# Mutating a nanobody against a bacterial HIT domain-containing protein

Target, a bacterial HIT domain-containing protein: MTFQLHPRLQQDCIVLGNLPLCQVLMIKEDIGPWLILVPRIADLKEIHHMTDEQQVQFIKESSAVAQLLEDNFTPDKINIGALGNLVPQLHIHHIARFTTDCAWPGPVWGNTNGVIREQSDLLYLIEKLREKLSTLLGFKQ

Starting nanobody (both chains are numbered sequentially): DVQLQESGGGLVQAGGSLRLSCAASGSISDFFTMGWWRQAPGKEREFVARIDIFGTIDLADSVKGRFTISIDSAENTLALQMNRLKPEDTAVYYCFAADGIPYWGQGTQVTVSS

The structures and binding outcomes here are all computed predictions, with no affinity measurements behind them.

1. What does R50Y + D52F do in the nanobody's CDR2 loop? Result: Predicted affinity decreases sharply, and the variant cannot be placed reliably on the target. In the starting design, Arg50 hydrogen-bonds to the backbone and side chain of the target's Thr74, lies against Thr74 and Phe98, and forms a salt bridge with Asp76. The nanobody's Asp52 rests on the target's Phe73. Tyrosine cannot supply arginine's positive charge, and phenylalanine needs much more room than aspartate. Either mutation could be responsible, and the starting design is kept.

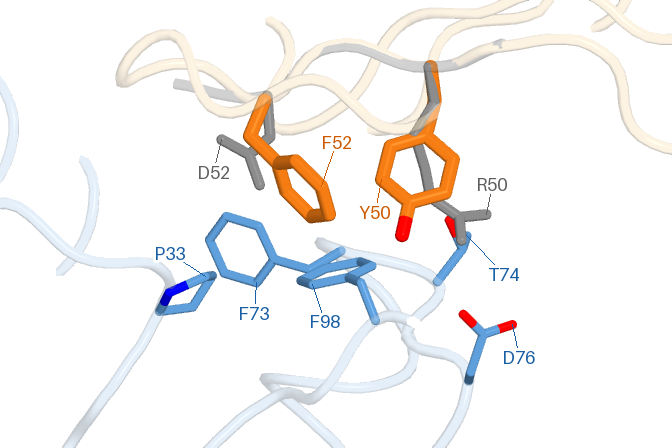
R50Y + D52F laid onto the earlier pose, with old side chains in gray, new ones in orange, and target residues including Phe73, Thr74, Asp76 and Phe98 in blue. In every panel, a dashed line is a polar contact in that particular model; some don't hold up in repeat predictions, and the text doesn't count them.

2. How does D52I fare by itself in CDR2? Result: It is a far poorer predicted binder than the starting design, with no dependable model of the complex. Since Asp52 touches the target's Phe73, a hydrophobic replacement might seem a natural match, and that contact does not explain the loss. Isoleucine's branched shape may fit badly, or aspartate may help hold CDR2 in shape. Asp52 stays.

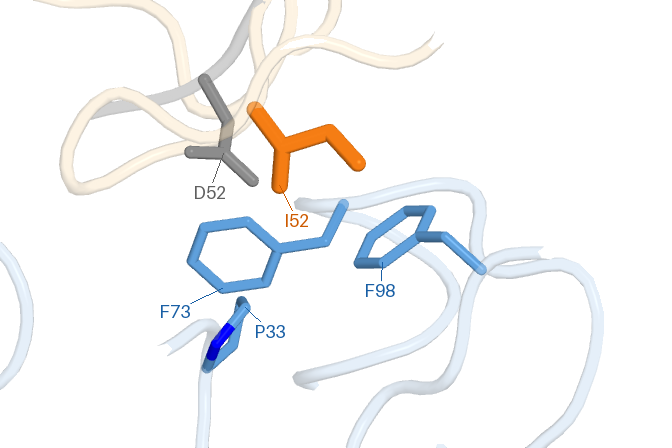
D52I laid onto the earlier pose, near the target's Pro33, Phe73 and Phe98.

3. What follows from R50H + F54E, both in CDR2? Result: The pair is strongly disfavored by the calculation, which settles on no clear binding arrangement. Histidine is shorter than arginine and mostly neutral, so it is unlikely to reproduce Arg50's links to the target's Thr74 and Asp76. The original Phe54 nestles among the target's Gly32, Pro33, Phe73, Arg117 and Leu125, and hydrogen-bonds to Arg117 through its backbone. Glutamate would put a charge into this largely nonpolar site. The two effects cannot be separated, and neither mutation is kept.

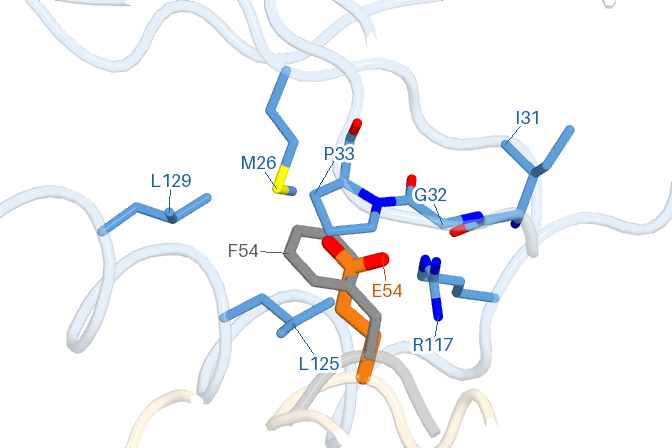
F54E laid onto the earlier pose, among target residues including Gly32, Pro33, Arg117 and Leu125.

4. What happens with D58N, which turns a CDR2 acid into an amide? Result: Predicted affinity increases. Asp58 touches and hydrogen-bonds to the target's Thr100, but also sits near the negative charge of the target's Asp76. Asn58 keeps the hydrogen bond, rests on Phe98 and carries no charge, so relief of repulsion is a likely reason for the gain. Elsewhere, the nanobody's Phe54 picks up contact with the target's Leu129. This model loses the backbone hydrogen bonds from Ser29 and Asp30 to the target's Tyr124 and Lys128, as well as Arg50's salt bridge. The D58N variant becomes the best design so far.

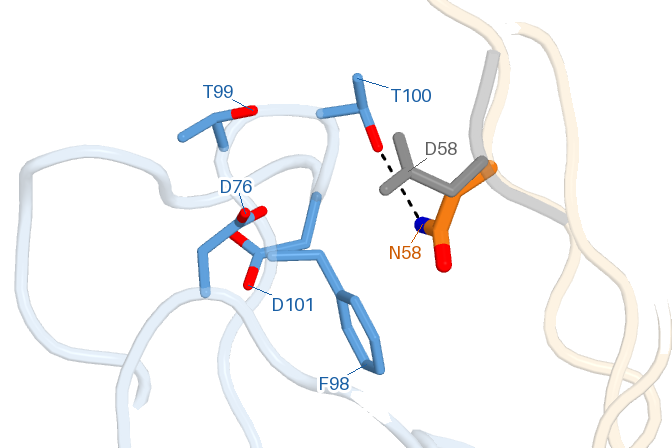
D58N beside target residues including Asp76, Phe98 and Thr100.

5. How does the design respond to F31Y + T56S, in CDR1 and CDR2? Result: The pair is predicted to impair binding severely, leaving the nanobody's position uncertain. Phe31 has no lasting contact with the target, and Thr56 only grazes the target's Gly32 and Pro33. These contacts do not account for so large an effect from adding a hydroxyl and removing a methyl group. One or both residues may support the shape of the loops. Both are left unchanged.

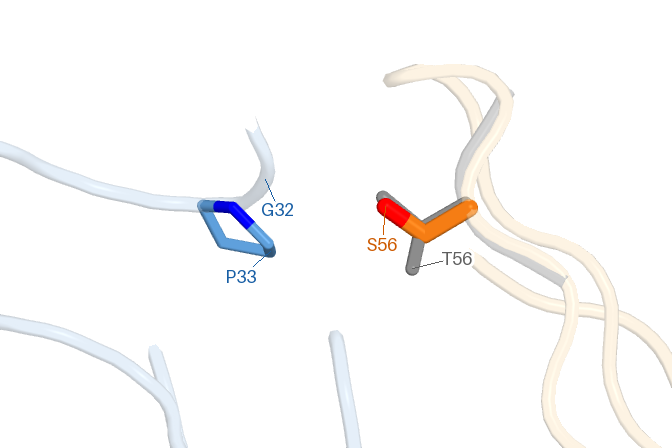
T56S next to the target's Gly32 and Pro33.

6. What is the effect of I101N in CDR3? Result: This variant is a better predicted binder than the best design so far. Ile101 only brushes the target's Asp71, and Asn101 makes no persistent contact, so no new interaction explains the gain. A polar side chain may simply suit this peripheral position better than a hydrophobic one. I101N is carried forward with D58N.

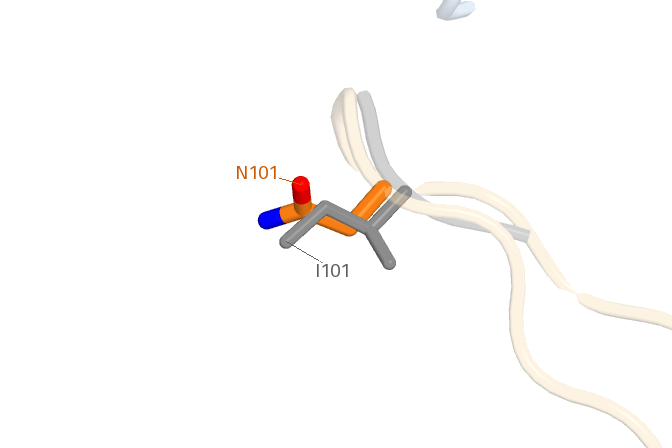
I101N, with no target residue close enough to be drawn.

7. What does I53F, an aromatic replacement in CDR2, bring? Result: The variant is far inferior by the score and yields no trustworthy complex. Ile53 fits against the target's Phe73 and against Tyr124, Leu125 and Lys128 on a helix. Phenylalanine is also hydrophobic, but its broad, rigid ring may not fit the space these side chains leave. Ile53 is retained.

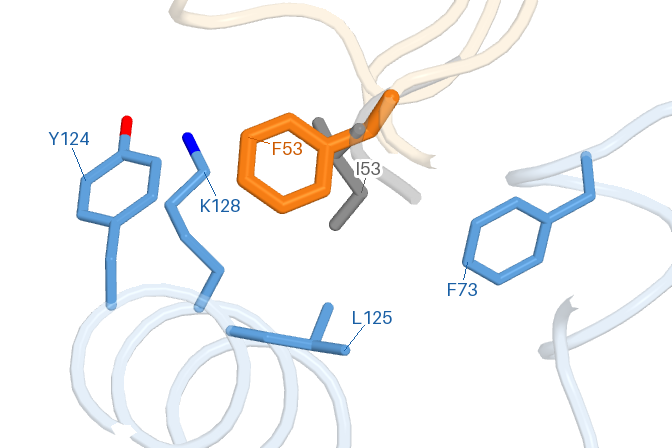
I53F with the target's Phe73, Tyr124, Leu125 and Lys128.

8. How does CDR3 take A98N + G100D? Result: Predicted affinity decreases. Ala98 makes only glancing contact with the target's Asp71 and Asn72, whereas Asn98 lies against Asn72 and hydrogen-bonds to Thr74 and the Asp71 backbone. Asp100 keeps glycine's backbone hydrogen bond to Asn72, adds another to that residue and forms a salt bridge with the target's Lys132, but it also comes close to the like-charged Asp71. The nanobody's Ser29, Asp30 and Thr56 gain polar contacts too. Meanwhile, Arg50 loses a hydrogen bond to the target's Thr74, Ile53 loses contact with Lys128, and Asn58 loses its bond to Thr100. The repulsion and the disturbance of CDR2 may outweigh the additions, and the pair is dropped.

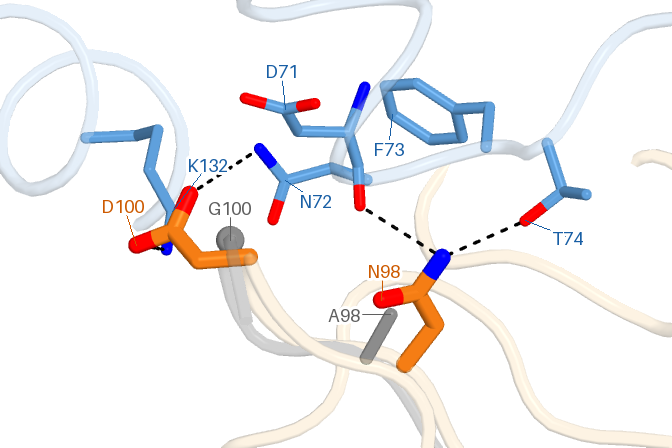
A98N + G100D near target residues including Asp71, Asn72, Thr74 and Lys132.

9. What comes of D52Y + G100I, in CDR2 and CDR3? Result: The calculation strongly disfavors this variant and gives it no reliable placement. Both mutations add bulk where small residues meet the target: Asp52 against Phe73, and Gly100 where its backbone bonds to Asn72. Crowding is plausible at either site. Position 52 has already proved sensitive on its own, so this result says little about Ile100. Neither mutation is adopted.

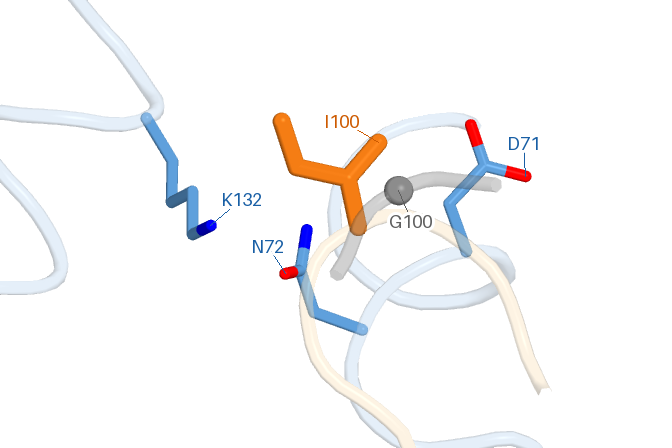
G100I near the target's Asp71, Asn72 and Lys132.

10. How does I53L, which swaps a CDR2 residue for its isomer, compare? Result: It is a poorer predicted binder. Where Ile53 touches the target's Phe73, Tyr124, Leu125 and Lys128, Leu53 keeps only the contact with Leu125. A new salt bridge from the nanobody's Asp30 to Lys128 evidently does not compensate. Leucine has the same size as isoleucine but branches farther from the backbone. Taken with I53F, this suggests that the site selects for shape as well as hydrophobicity, and Ile53 stays.

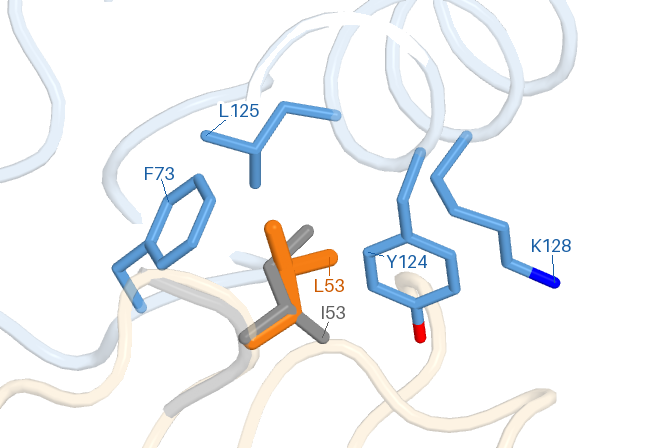
I53L with the target's Phe73, Tyr124, Leu125 and Lys128.

11. What do S29D + P102K, in CDR1 and CDR3, change? Result: The pair is predicted to improve binding. In the best design so far, Ser29 makes a backbone hydrogen bond to the target's Lys128, and Asp29 makes the same one. Pro102 has no regular target contact, while Lys102 just reaches the target's Thr74. The contacts therefore offer little explanation. An acid near the target's lysine could help at a distance, or replacing proline could relax CDR3, but neither mutation can be credited alone. Both join D58N and I101N in the best design so far.

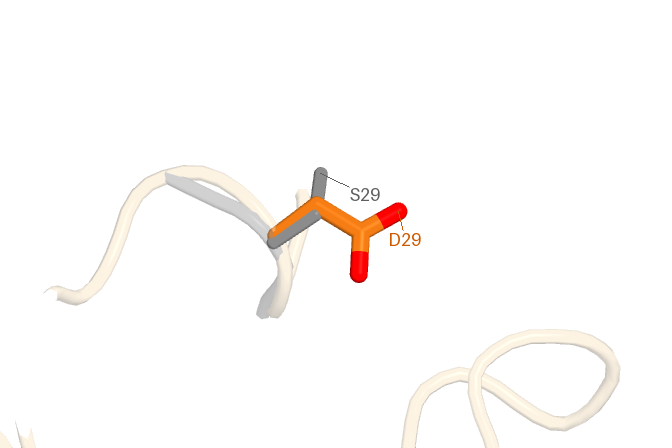
S29D, with no target residue near enough to be shown.

12. What is the outcome of N58H + G100Y, in CDR2 and CDR3? Result: Predicted affinity falls steeply, and no convincing bound arrangement emerges. Asn58 rests on the target's Phe98 and hydrogen-bonds to Thr100, a geometry that histidine's ring may not match. Tyrosine at position 100 places a large ring where glycine's backbone meets the target's Asn72, and it restricts how the loop can bend. Either change could cause the loss, and both are discarded.

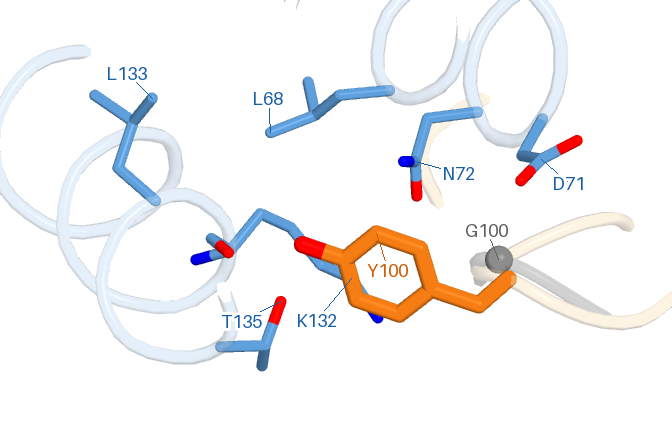
G100Y laid onto the earlier pose, near target residues including Asp71, Asn72 and Lys132.

13. What does I28V do in CDR1? Result: Predicted affinity is essentially unchanged. Neither isoleucine nor valine makes sustained contact with the target here. Both are branched and hydrophobic, so the loop probably accommodates them in much the same way. The best design so far keeps Ile28.

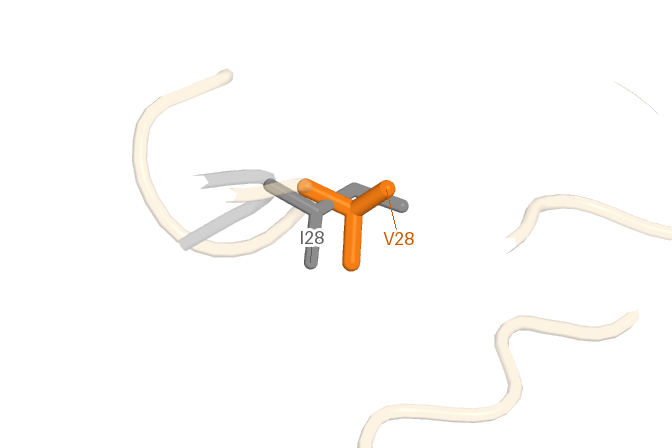
I28V, with no target residue within drawing range.

14. How does D29E + L59E, in CDR1 and CDR2, perform? Result: It is about level by the score. Glu29 keeps Asp29's charge and its hydrogen bond to the target's Lys128, which comes from the backbone and need not depend on side-chain length. Glu59, like Leu59, only skims the target's Thr100. With the contacts much the same and no gain, the pair is not carried forward.

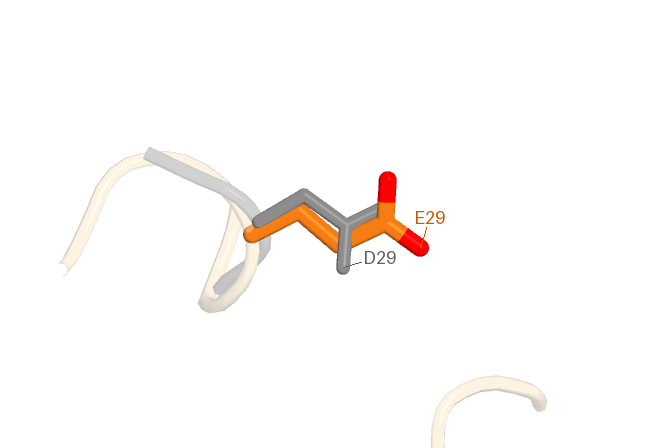
D29E, with no target residue close enough to appear.

15. What happens with F32L + L59V, in CDR1 and CDR2? Result: The calculation has no clear preference between this variant and the best design so far. Phe32 lies against the target's Asn72, Phe73, Lys128 and Lys132, and Leu32 keeps all of these except Lys128. Val59 remains in marginal contact with the target's Thr100, and the nanobody's Ala98 gains contact with Asn72. An aromatic ring thus seems dispensable at position 32 if a sizeable hydrophobic side chain remains. The design stays as it is.

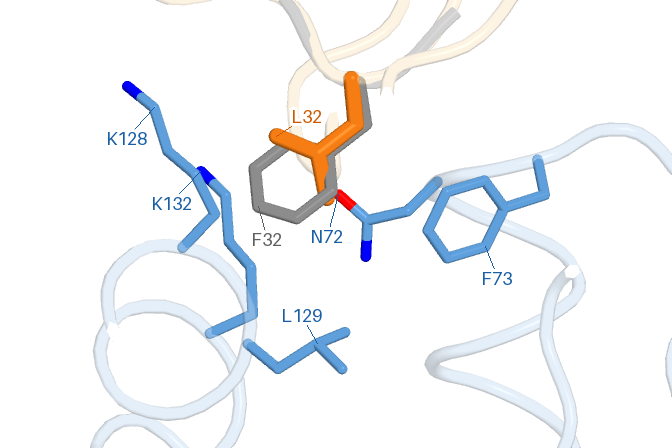
F32L among target residues including Asn72, Phe73, Lys128 and Lys132.

16. What does G100H do by itself in CDR3? Result: It is predicted to impair binding. His100 preserves the backbone hydrogen bond to the target's Asn72, and it also touches and hydrogen-bonds to Asp71, so the contacts alone do not explain the decrease. Glycine can adopt backbone angles that strain other residues, and the loop may depend on that freedom. This would fit the losses in all the other variants that replace Gly100, although those carry a second mutation. Gly100 is kept.

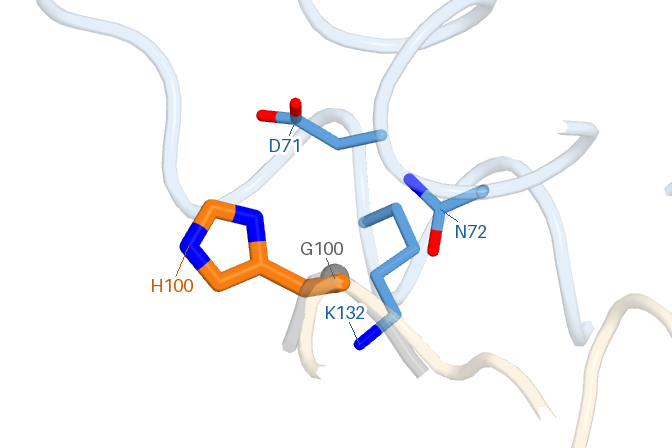
G100H beside the target's Asp71, Asn72 and Lys132.

17. How does F54L + D99Q, in CDR2 and CDR3, fare? Result: Predicted affinity decreases greatly. Leu54 still touches the target's Gly32, Pro33, Phe73 and Leu125, but it loses Phe54's contacts with Arg117 and Leu129 and the backbone hydrogen bond to Arg117. Gln99 keeps Asp99's backbone bond to the target's Lys132, though it gives up a negative charge near that lysine. The nanobody's Asp29 also loses its bond to Lys128. Poorer filling of the site around position 54 is a plausible cause, but D99Q may contribute. Neither mutation is kept.

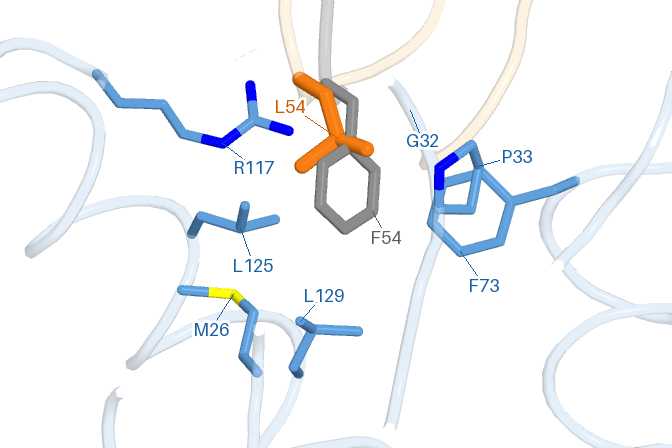
F54L among target residues including Pro33, Phe73, Arg117, Leu125 and Leu129.

The best design overall is variant 11, which carries S29D + D58N + I101N + P102K. It is a far better predicted binder than the starting nanobody, and its interface is modelled with confidence.

Final sequence: DVQLQESGGGLVQAGGSLRLSCAASGSIDDFFTMGWWRQAPGKEREFVARIDIFGTINLADSVKGRFTISIDSAENTLALQMNRLKPEDTAVYYCFAADGNKYWGQGTQVTVSS

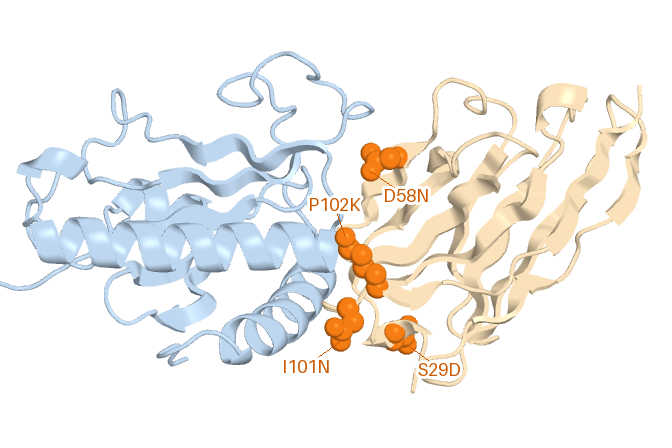
The final complex, with the target in pale blue, the nanobody in pale orange and the side chains that differ from the start as orange spheres.

What does this target want from a binder? The predictions favor a closely fitted hydrophobic center around the target's Phe73 and Leu125, supplied mainly by CDR2. Isoleucine at nanobody position 53 is preferred to both leucine and phenylalanine, and aspartate at 52 is preferred to isoleucine. Phenylalanine at 54 spans the site from the target's Pro33 to Arg117 and Leu129 and appears worth keeping, although it is only ever replaced alongside another mutation. In CDR1, position 32 covers the target's Asn72, Phe73 and Lys132, and seems to accept phenylalanine or leucine.

Beside this center, the calculations favor side chains that suit the target's Asp76 and its neighbors. Arg50 hydrogen-bonds to the target's Thr74 and again forms its salt bridge with Asp76 in the final model, while neutral Asn58 bonds to Thr100 without repelling Asp76. Along the target's helices, the nanobody's Thr33 bonds to the Asn72 backbone, and backbone hydrogen bonds run from Asp29 to Lys128, Asp99 to Lys132 and Gly100 to Asn72. Glycine is the favored residue at 100. At the edge, the predictions favor Asn101 and the combination of Asp29 with Lys102, and they tolerate the changes tried at 28 and 59.

The predictions argue against an acid at position 58, bulky hydrophobic residues at 52, reshaping the side chain at 53, and adding a side chain at 100, even one that makes new contacts. They also advise caution with Phe31 and Thr56, which hardly meet the target yet cause a large predicted loss when mutated together.